Target, DUF2325 domain-containing protein from Lachnospiraceae: MSVVIVGGHDRMVSQYKKICKEHKCKVKVFTQMRADFCNQIGKPDAVILFTNTVSHKMVRCAVAEAEKNDAEIIRSHTSSQAALNKILSQICA
Starting antibody Fv, heavy and light chains, each numbered sequentially from its first residue: VH: QVQLVESGPGLVQPSQSLSITCTVSGFSLTELLVHWVRQSPGKGLEWLGVIYSLGPQQYNAAFISRLSITKDNSKSQVFFKMNSLQPNDTAVYYCDRVWSRDKYESYWGQGTLVTVSA VL: DVLMTQSPLSLPVSLGDQASISCRSSQTLRLGKTLHPLEWYLQKPGQSPKLLIYKAFNRAYGVPDRFSGSGSGTDFTLKISRVEAEDLGVYYCFQNKHDPDTFGGGTKLEIK

A model of the two together, with the target as the first chain:
């Protein structure tokens, strides 16, 4: 299973990757807007949006790409390790 | 064979603390998470909290002021501590875990009865 | 807290009957587009609960295909196509979408 994480804090990226590995999920993490962000999302099974930390541009792009590829879109107001663990336990079964 | 076994005090006096040890075999606590649930006649099944593989906890808000979950990965043990017990905390306490996606299985301990005397 | 309401509270059956157990949540359990973080458990007398269904529709490892889950949103159903003696006990639904995680009150499947 593959997921894309959009948002969160830069210092949490290594922790997000460790958590996804423990749930047997491949992951790409985008904590900041980049010029080619929309092209690098690819075709994940799910997109996780940490809405407390993302710009409107990142949200619009991530939602559009997820809808185009029929990916699940999971929104979370918080971006903690506990929040990600709960989301992954809900989707990576 | 994955197995979880709870070890607790049985009888607790009012206002005392409860300590339960969950001993896990057949898998590593560094890769898996452990939930705590209790079951009582008055309130049925209640989710109490979880400790994730990397160590963070999440607690049910109703219990957060008196609940602490910790673990020792090298001993394969999870420790449940709850303070200020009252008679309505009388219940069977379980540790449980849901194993990997490919073999989605429920592994629950047999439970330990904790009675808080009046 | 999300209230999980099960009906009936007691379901008397004869062996070989079809059984149907309802679970209703006070808030939607839809997560994203198609996901429903809802589980069904069976607790036999003197035993701990055992997982039957996860994500509303998926049988856990080793669970017979006579068990099936259906529903969406706030309304979910567990069906047993042909009840066997080993199926008797108390069935619980459980949600892990909303904090805290919550269980239903249980439905006792028992012999008429």
């Amino acid at each position: 299973m593959s997921v894309v994480i959009v948002g969160g804090h830069d210092r949490m990226v290594s922790q997000y990757k460790k958590i996804c590995k423990e749930h047997k999920c491949k992951v790409k993490v985008f904590t900041q807007m980049r010029a080619d962000f929309c092209n690098q999302i690819g075709k994940p099974d799910a997109v996780i949006l940490f809405t407390n930390t993302v710009s409107h541009k990142m949200v619009r792009c991530a939602v559009a790409e997820a809808e185009k590829n029929d990916a699940e879109i999971i929104r979370s107001h918080t971006s903690s390790q506990a929040a990600l663990n709960k989301i992954l336990s809900q989707i990576c079964a | 064979q994955v197995q979880l076994v709870e070890s607790g005090p049985g009888l607790v006096q009012p206002s005392q603390s409860l300590s339960i040890t969950c001993t896990v075999s057949g898998f590593s606590l560094t890769e898996l998470l452990v939930h705590w649930v209790r079951q009582s006649p008055g309130k049925g099944l209640e989710w109490l909290g979880v400790i994730y593989s990397l160590g963070p906890q999440q607690y049910n808000a109703a219990f957060i002021s008196r609940l602490s979950i910790t673990k020792d990965n090298s001993k394969s043990q999870v420790f449940f501590k709850m303070n200020s017990l009252q008679p309505n905390d009388t219940a069977v306490y379980y540790c449980d875990r849901v194993w990997s996606r490919d073999k989605y299985e429920s592994y629950w301990g047999q439970g330990t009865l904790v009675t808080v005397s009046a | 807290d999300v209230l999980m309401t099960q009906s009936p509270l007691s379901l008397p059956v004869s062996l070989g009957d079809q059984a149907s157990i309802s679970c209703r949540s006070s808030q939607t359990l839809r997560l994203g587009k198609t996901l429903h973080p809802l589980e069904w458990y069976l607790q036999k007398p003197g035993q701990s609960p055992k997982l039957l269904i996860y994500k509303a529709f998926n049988r856990a490892y080793g669970v017979p295909d006579r068990f099936s889950g259906s529903g969406s949103g706030t309304d979910f159903t567990l069906k047993i196509s042909r009840v066997e003696a080993e199926d008797l006990g108390v069935y619980y639904c459980f949600q892990n979408k909303h904090d805290p995680d919550t269980f239903g009150g249980g439905t006792k499947l028992e012999i008429k």

All structures and binding outcomes here are computed, not measured, and any of them may be wrong.

### Mutant 1

This mutant carries arginine in place of light Lys33 and isoleucine in place of light Leu35, both in CDR-L1. Lys33 forms a salt bridge with target Asp70 and a backbone hydrogen bond to target Glu72; Leu35 packs against target Glu72 and Ile91.

The mutant is more likely to bind, by the model, and becomes the template. Arg33 keeps the backbone bond, packs on Asp70 and Glu72, and its side chain hydrogen-bonds to the backbone of Asp70. Ile35 keeps its predecessor's contacts, while light Tyr54 and Lys55 lose their packing on target Ala93. The larger, still positive arginine probably suits acidic Asp70, though the two replacements are not separated.

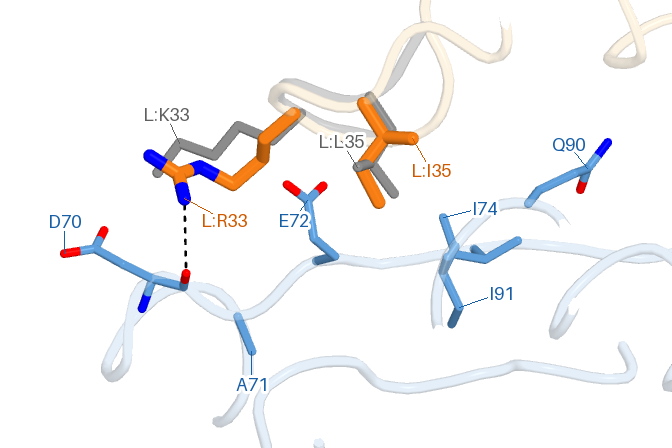
Arginine in place of light Lys33 and isoleucine in place of light Leu35 (old side chains gray, new ones orange), near target Asp70, Glu72 and Ile91 (blue). Dashes in these pictures mark polar contacts in a single prediction; the discussion ignores those that don't recur across predictions.

### Mutant 2

Histidine stands in place of heavy Leu32 (CDR-H1) and phenylalanine in place of heavy Lys103 (CDR-H3). Neither old residue has a steady contact with the target.

The calculation disfavors this mutant, and the template stays. The new residues make no steady contact either. The one recorded change is at heavy Tyr52, which no longer packs on target Ala82; this hardly explains the predicted loss.

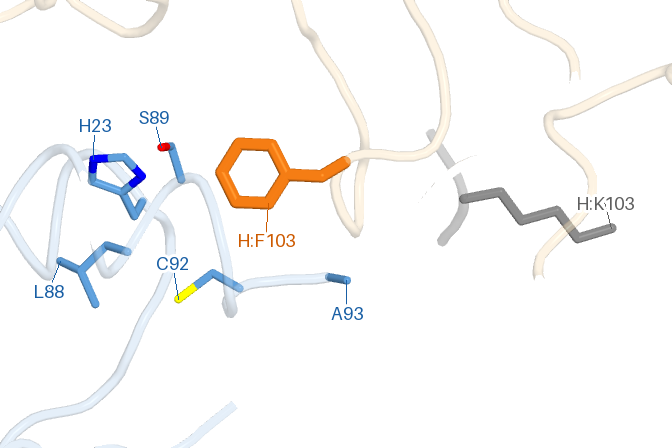
Phenylalanine in place of heavy Lys103, with the old binder laid onto the new pose, near target Leu88, Cys92 and Ala93.

### Mutant 3

Three replacements come together: asparagine in place of heavy Leu54 (CDR-H2), arginine in place of light Gly32 and asparagine in place of light Arg33. Leu54 packs on target Lys18, Ile19 and Glu22. Gly32 only grazes target Glu72, Ile73 and Ile74, and Arg33 holds Asp70 and Glu72 as described above.

The predicted loss is large, and the template is kept. The model finds no reliable pose, so there are no new contacts to read. One likely factor is that asparagine at light 33 lacks the positive charge that faces Asp70.

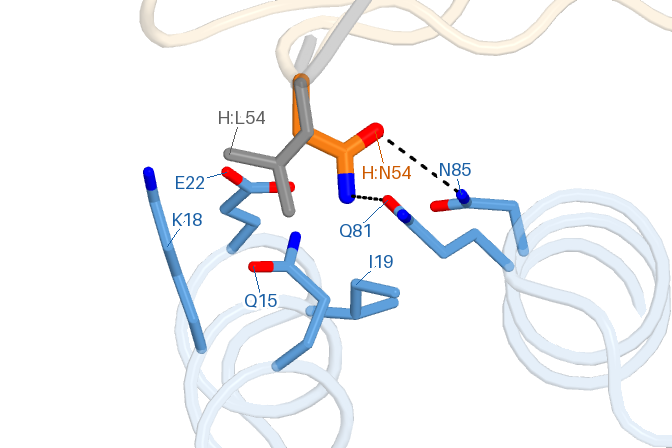
Asparagine in place of heavy Leu54, near target Lys18, Ile19 and Glu22.

### Mutant 4

The heavy chain takes glutamate in place of Tyr52, threonine in place of Leu54 and phenylalanine in place of Tyr104. Tyr52 packs on target Ala82 and Asn85, Leu54 on Lys18, Ile19 and Glu22, and Tyr104 on Ala93.

By the model, this mutant is far less likely to bind, and it is not carried forward. Again no trustworthy pose emerges. Threonine is smaller and more polar than leucine, so it probably covers Ile19 less well, but the three effects cannot be told apart.

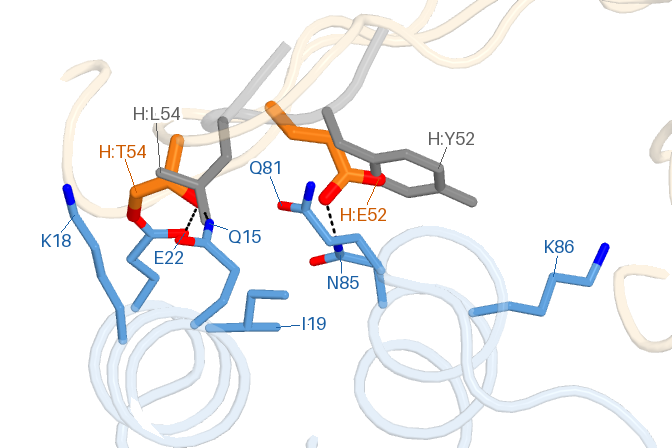
Threonine in place of heavy Leu54 and glutamate in place of heavy Tyr52, near target Ile19, Glu22, Asn85 and Lys86.

### Mutant 5

Histidine replaces heavy Tyr52, and tryptophan replaces light Leu31, which packs on target Ile74 and Gln90.

The modelled interface deteriorates badly, and the template is unchanged. Yet His52 keeps the packing on Ala82 and Asn85, and Trp31 reaches more of the target: Ile74, Lys86, Ile87 and Gln90, plus a side-chain hydrogen bond to the backbone of Arg75. Around it, light Lys55 moves its hydrogen bond from the backbone of target Ile91 to that of Gln90, light Asn96 loses its backbone bond to Gln90, and light Arg33 stops packing on Asp70. The bulky tryptophan may disturb its neighbors more than its own contacts repay.

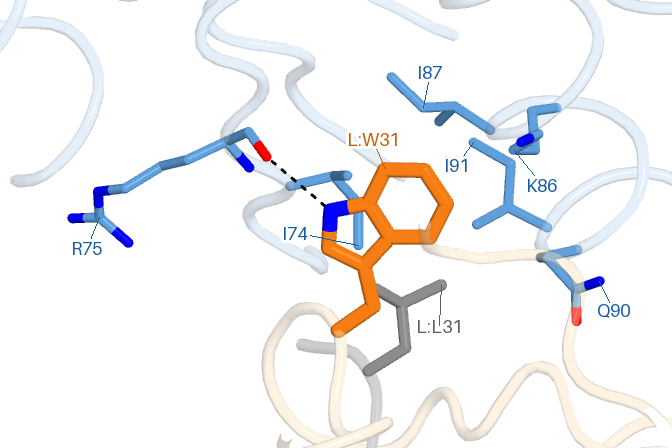
Tryptophan in place of light Leu31, near target Ile74, Arg75, Lys86, Ile87 and Gln90.

### Mutant 6

The replacements are histidine for heavy Tyr104, threonine for light Asn96 and asparagine for light Asp101, the last two in CDR-L3. Tyr104 packs on target Ala93, Asn96 makes a backbone hydrogen bond to Gln90, and Asp101 forms a salt bridge with Lys86.

The calculation favors this mutant, which becomes the new template. His104 only grazes Ala93, Thr96 keeps the backbone bond, and Asn101 hydrogen-bonds to Lys86 instead of pairing with it by charge. Light Lys97 gains a backbone bond to Gln90, and light Asp99 now also packs on Lys86. Since Asp99 still offers Lys86 a negative charge, a second one at 101 may be dispensable.

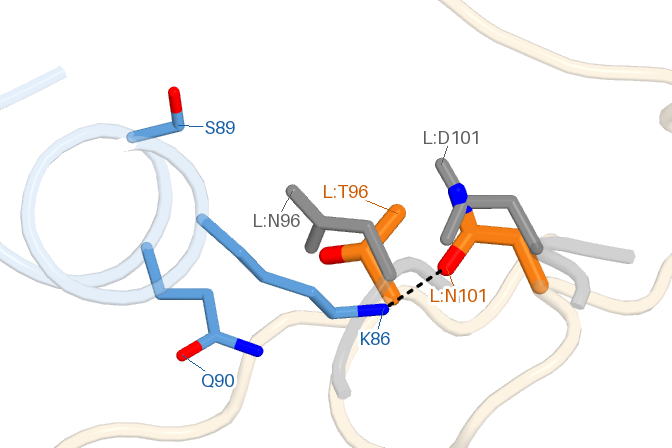
Threonine in place of light Asn96 and asparagine in place of light Asp101, near target Lys86 and Gln90.

### Mutant 7

Arginine again replaces light Gly32, now alongside glutamine in place of light Asp99. Gly32 brushes target Glu72, Ile73 and Ile74; Asp99 packs on Lys86 and forms a salt bridge with it.

A large loss is predicted, and the template stands. No dependable pose results. Neutral glutamine cannot form the salt bridge to Lys86, a plausible part of the cost, though arginine at 32 may contribute as well.

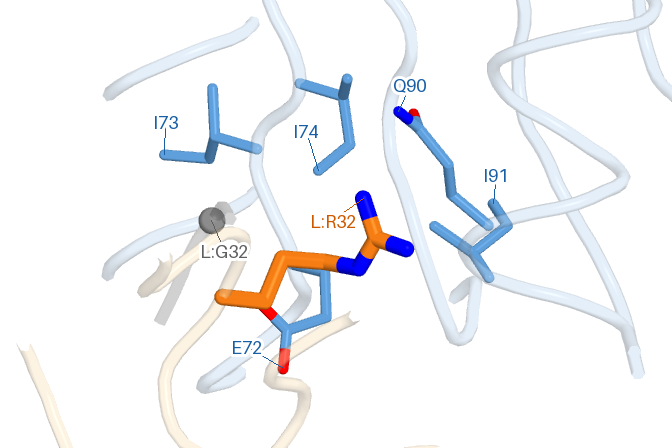
Arginine in place of light Gly32, with the mutant laid onto the earlier design's pose, near target Glu72, Ile73 and Ile74.

### Mutant 8

Two prolines are exchanged: leucine in place of heavy Pro56, which packs on target Gln81, and phenylalanine in place of light Pro37, which packs on Gln90.

This mutant is much less likely to bind, by the model, so the template remains. The complex is not placed with any confidence. Both new side chains are larger than proline and may crowd the interface, but nothing shows which matters more.

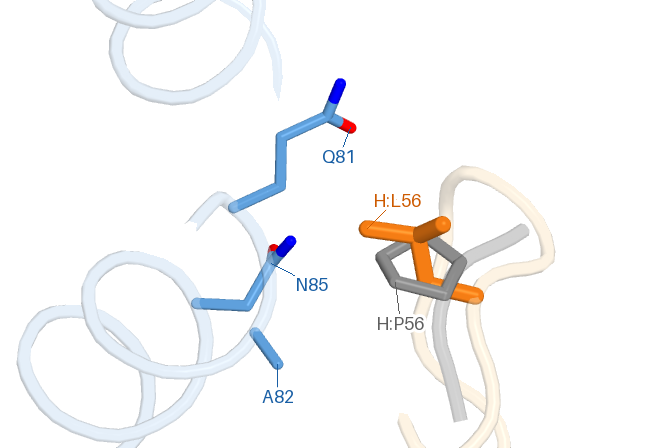
Leucine in place of heavy Pro56, near target Gln81, Ala82 and Asn85.

### Mutant 9

Leucine replaces heavy Thr30, glycine replaces light Leu31 and asparagine replaces light Lys97. Thr30 merely touches target Glu22, Leu31 packs on Ile74 and Gln90, and Lys97 makes its backbone bond to Gln90.

The calculation strongly disfavors the combination, and the template does not change. The prediction gives no pose worth interpreting. Glycine has no side chain with which to cover Ile74, which probably hurts.

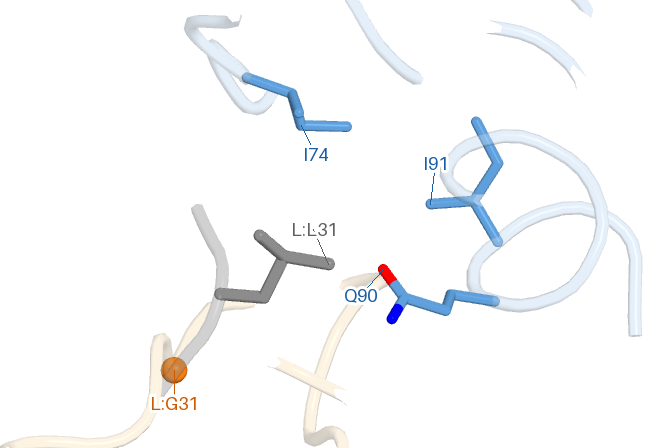
Glycine in place of light Leu31, near target Ile74, Gln90 and Ile91.

### Mutant 10

Here asparagine replaces heavy Thr30, with its slight touch on target Glu22, and arginine replaces heavy Pro56, which packs on Gln81.

The result is a predicted loss, and the template is retained. Asn30 has no steady contact, while Arg56 still packs on Gln81. Elsewhere, light Asp99 loses its packing on Lys86. These small changes do not clearly explain the outcome.

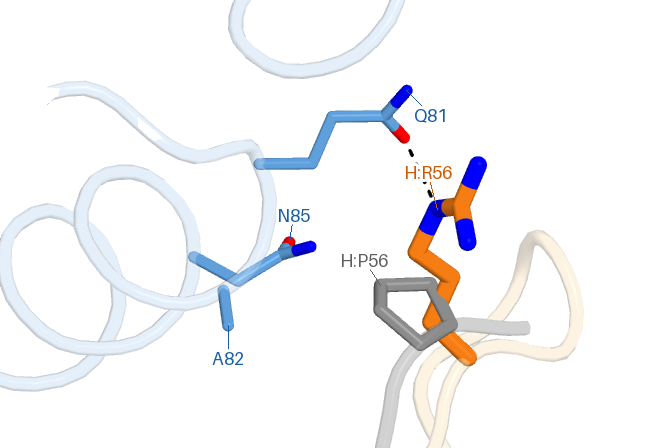
Arginine in place of heavy Pro56, near target Gln81, Ala82 and Asn85.

### Mutant 11

Phenylalanine replaces heavy Tyr52, glutamine replaces heavy His104, and lysine returns in place of light Arg33. In the template, Tyr52 packs on target Asn85, His104 grazes Ala93, and Arg33 packs on Asp70, forms a salt bridge with it and makes a backbone bond to Glu72.

The modelled interface is much worse, and the template holds. Phe52 packs on both Ala82 and Asn85, Gln104 touches nothing steadily, and Lys33 keeps the salt bridge and backbone bond but not the packing. Lysine's slimmer side chain may cover Asp70 less well, yet the contacts alone do not account for so large a drop.

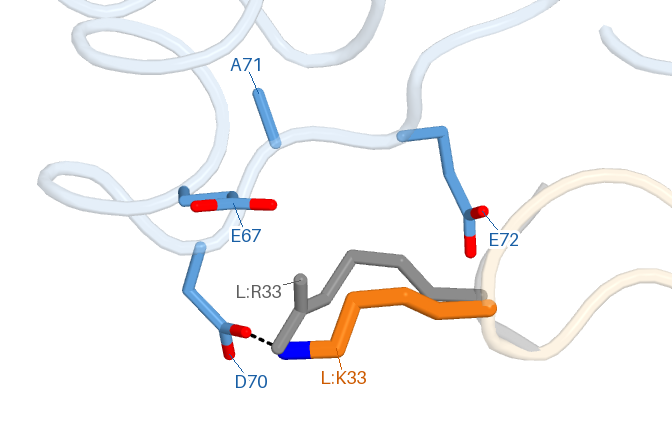
Lysine in place of light Arg33, near target Asp70 and Glu72.

### Mutant 12

This mutant combines phenylalanine in place of heavy Tyr52, arginine in place of light Leu31 and glutamate in place of light Asp99. The old residues pack on target Asn85, on Ile74 and Gln90, and on Lys86, respectively; Asp99 also holds Lys86 by a salt bridge.

Binding is predicted to be far weaker, and the template is untouched. No pose can be relied on. Arginine places a charge where leucine covers greasy Ile74, a likely mismatch, but the other two replacements may share the cost.

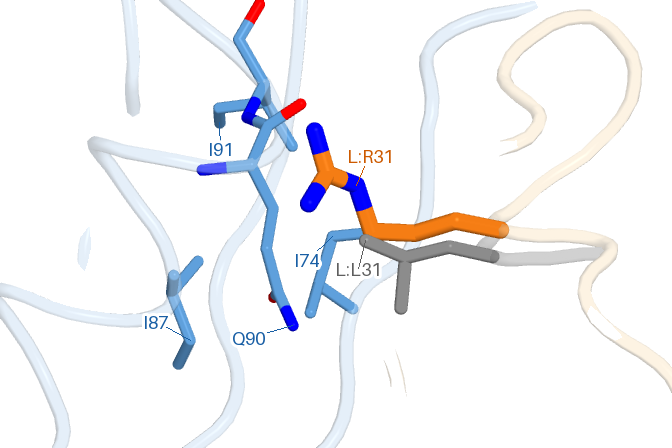
Arginine in place of light Leu31, with the mutant laid onto the earlier design's pose, near target Ile74, Ile87 and Gln90.

### Mutant 13

Tyrosine replaces heavy Ser53, glutamate replaces heavy Arg101 and glutamate replaces light His98. Ser53 grazes target Glu22, and His98 grazes Lys86. Arg101 packs on Lys24 and Ala93, and its side chain hydrogen-bonds to the backbone of Lys24.

The mutant is less likely to bind, by the model, leaving the template in place. Tyr53 gains packing on Glu22 and His23, but Glu101 only skims Lys24 and Glu98 has no steady contact. The contacts lost at heavy 101 may outweigh those gained at 53.

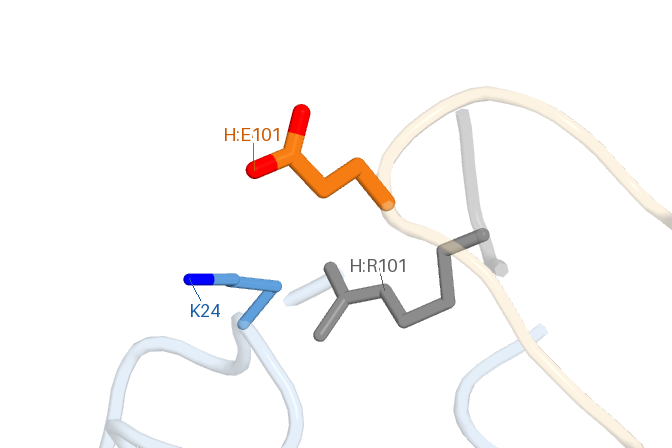
Glutamate in place of heavy Arg101, with the old binder laid onto the new pose, near target Lys24.

### Mutant 14

Alanine replaces heavy Leu54, asparagine replaces light Pro37 and tyrosine replaces light Lys97. Leu54 packs on target Lys18, Ile19 and Glu22, Pro37 packs on Gln90, and Lys97 makes a backbone bond to Gln90.

The calculation disfavors this mutant by a wide margin, and the template stays. Ala54 barely reaches Ile19, Glu22 and Asn85. Asn37 still packs on Gln90, and the backbone bond at Tyr97 shifts to Lys86. Heavy Tyr52 and Pro56 gain packing on Lys86 and Ala82, but light Asp99 loses its packing on Lys86, and Lys55 swaps the backbone of Ile91 for that of Gln90. Alanine is probably too small to replace leucine's contact.

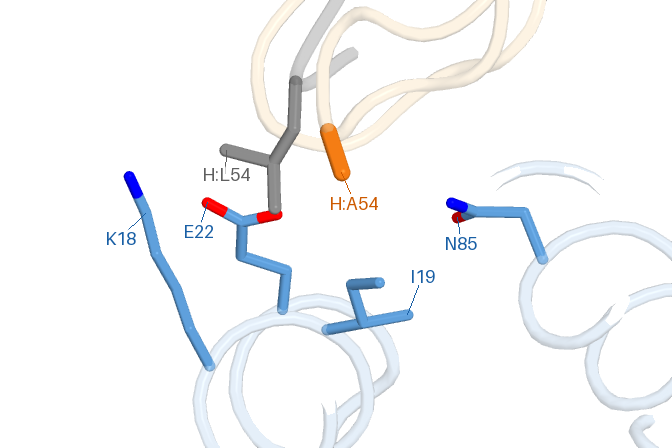
Alanine in place of heavy Leu54, near target Lys18, Ile19, Glu22 and Asn85.

### Mutant 15

Lysine replaces heavy Gln57, which grazes target Ala82. Serine replaces light Thr34, which holds Glu72 through both a backbone and a side-chain hydrogen bond.

The modelled interface deteriorates, and the template is kept. Lys57 still grazes Ala82 and Ser34 keeps both bonds, so the contacts offer no explanation.

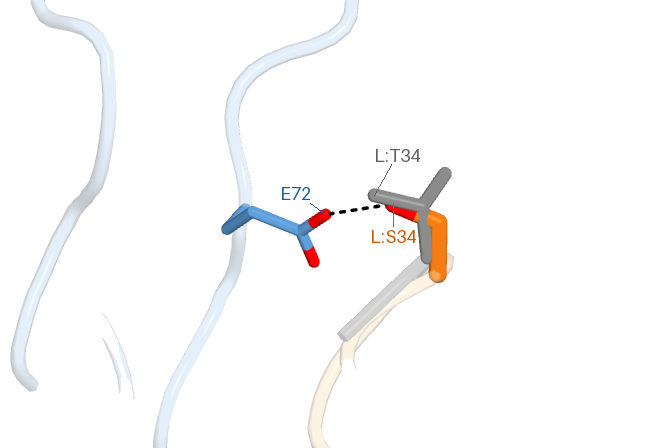
Serine in place of light Thr34, near target Glu72.

### Mutant 16

Alanine replaces heavy Gln58, which lightly touches target Lys86, and glutamate replaces light Thr34, with its two bonds to Glu72.

A large predicted loss follows, and the template persists. Ala58 has no steady contact. Glu34 keeps the backbone bond but loses the side-chain one, probably because two negative charges repel each other.

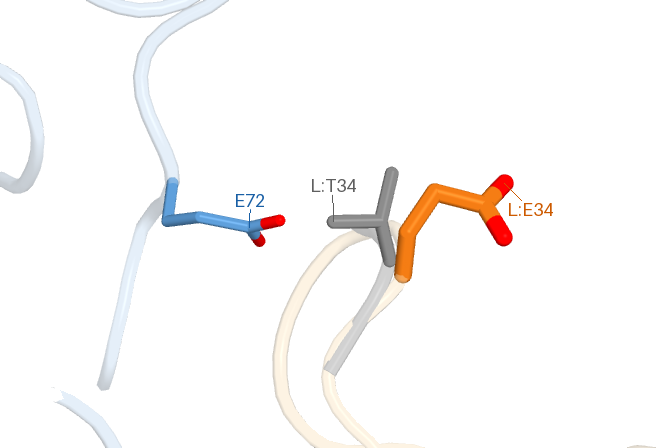
Glutamate in place of light Thr34, near target Glu72.

### Mutant 17

Arginine replaces heavy Ser53, asparagine replaces heavy Arg101 and tryptophan replaces light Lys97. Ser53 grazes target Glu22, Arg101 holds Lys24 and Ala93, and Lys97 makes its backbone bond to Gln90.

The model sees practically no difference, so the template remains. Arg53 hydrogen-bonds to His23, while Asn101 packs on Ala93 but lets go of Lys24. Trp97 packs on Ile74, Lys86, Ile87 and Gln90, with a backbone bond to Lys86. Light Thr96 and Lys55 gain contacts with Gln90, but Lys55 gives up the backbone of Ile91, Pro37 its packing on Gln90, and Asp99 its packing on Lys86. Gains and losses may simply offset each other.

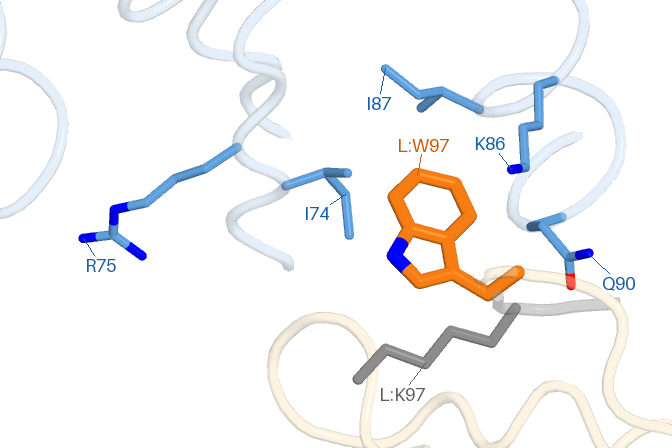
Tryptophan in place of light Lys97, near target Ile74, Lys86, Ile87 and Gln90.

### Mutant 18

Glycine replaces heavy Asp102, which has no steady contact, and arginine replaces light Lys97, with its backbone bond to target Gln90.

The calculation favors this mutant, and it becomes the template. Gly102 grazes Ala93, and Arg97 only brushes Lys86 and Gln90. Such faint contacts leave the predicted gain largely unexplained.

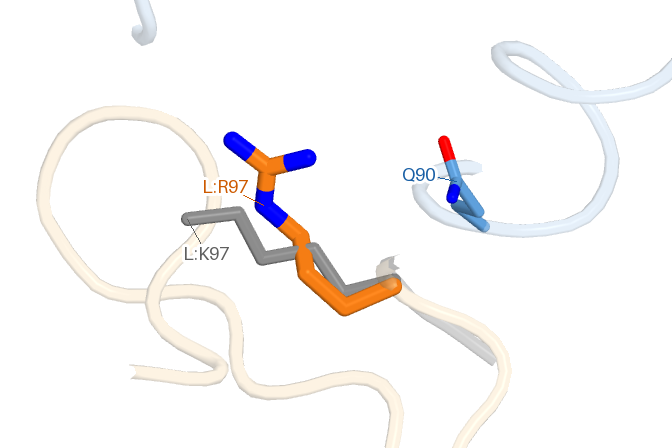
Arginine in place of light Lys97, near target Gln90.

### Final design

The last template is the overall best, with a large predicted gain over the start. It carries histidine at heavy 104, glycine at heavy 102, and arginine, isoleucine, threonine, arginine and asparagine at light 33, 35, 96, 97 and 101.

Final heavy and light chains: VH: QVQLVESGPGLVQPSQSLSITCTVSGFSLTELLVHWVRQSPGKGLEWLGVIYSLGPQQYNAAFISRLSITKDNSKSQVFFKMNSLQPNDTAVYYCDRVWSRGKHESYWGQGTLVTVSA VL: DVLMTQSPLSLPVSLGDQASISCRSSQTLRLGRTIHPLEWYLQKPGQSPKLLIYKAFNRAYGVPDRFSGSGSGTDFTLKISRVEAEDLGVYYCFQTRHDPNTFGGGTKLEIK

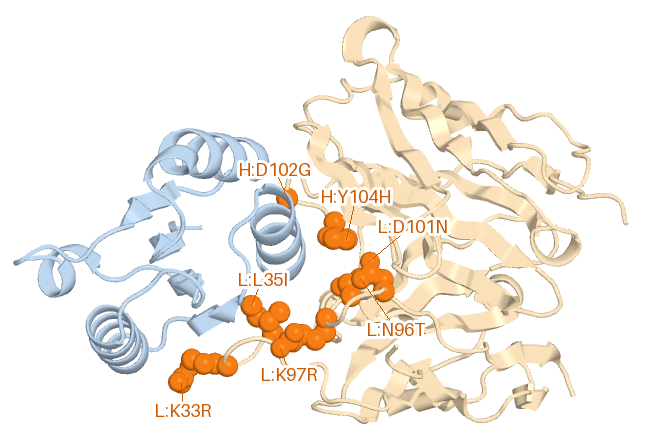
The whole final complex, with the target pale blue, the binder pale orange and the side chains that differ from the start as orange spheres.

### What this target favors in a binder

The predictions favor a light chain that reads the target's edge from Asp70 to Glu72 and the nearby helix from Lys86 to Ile91. Light 33 should be positive, facing Asp70, with arginine preferred over lysine, though neither comparison isolates it. Light 34 is best left as threonine: serine accompanies a loss, and glutamate, facing Glu72, a larger one. Light 31 favors leucine against Ile74 and Gln90, since mutants with tryptophan, glycine or arginine there all fare far worse. Isoleucine serves well at light 35.

Lys86 calls for aspartate at light 99; mutants with glutamine or glutamate fail badly. Asparagine is acceptable at light 101 while Asp99 remains. Light 97 tolerates arginine and perhaps tryptophan, but asparagine and tyrosine appear only in heavy losses.

On the heavy chain, Leu54 fills the site beside Ile19 and Glu22, and no smaller or more polar substitute tried there succeeds. Tyr52 is also best kept, although histidine and phenylalanine preserve its packing, so the reason is open. Heavy Pro56 and light Pro37 are safest unchanged, and arginine at light Gly32 is best avoided, as it appears in two failed combinations. Because every mutant combines replacements, these remain leanings of the model, not proven rules.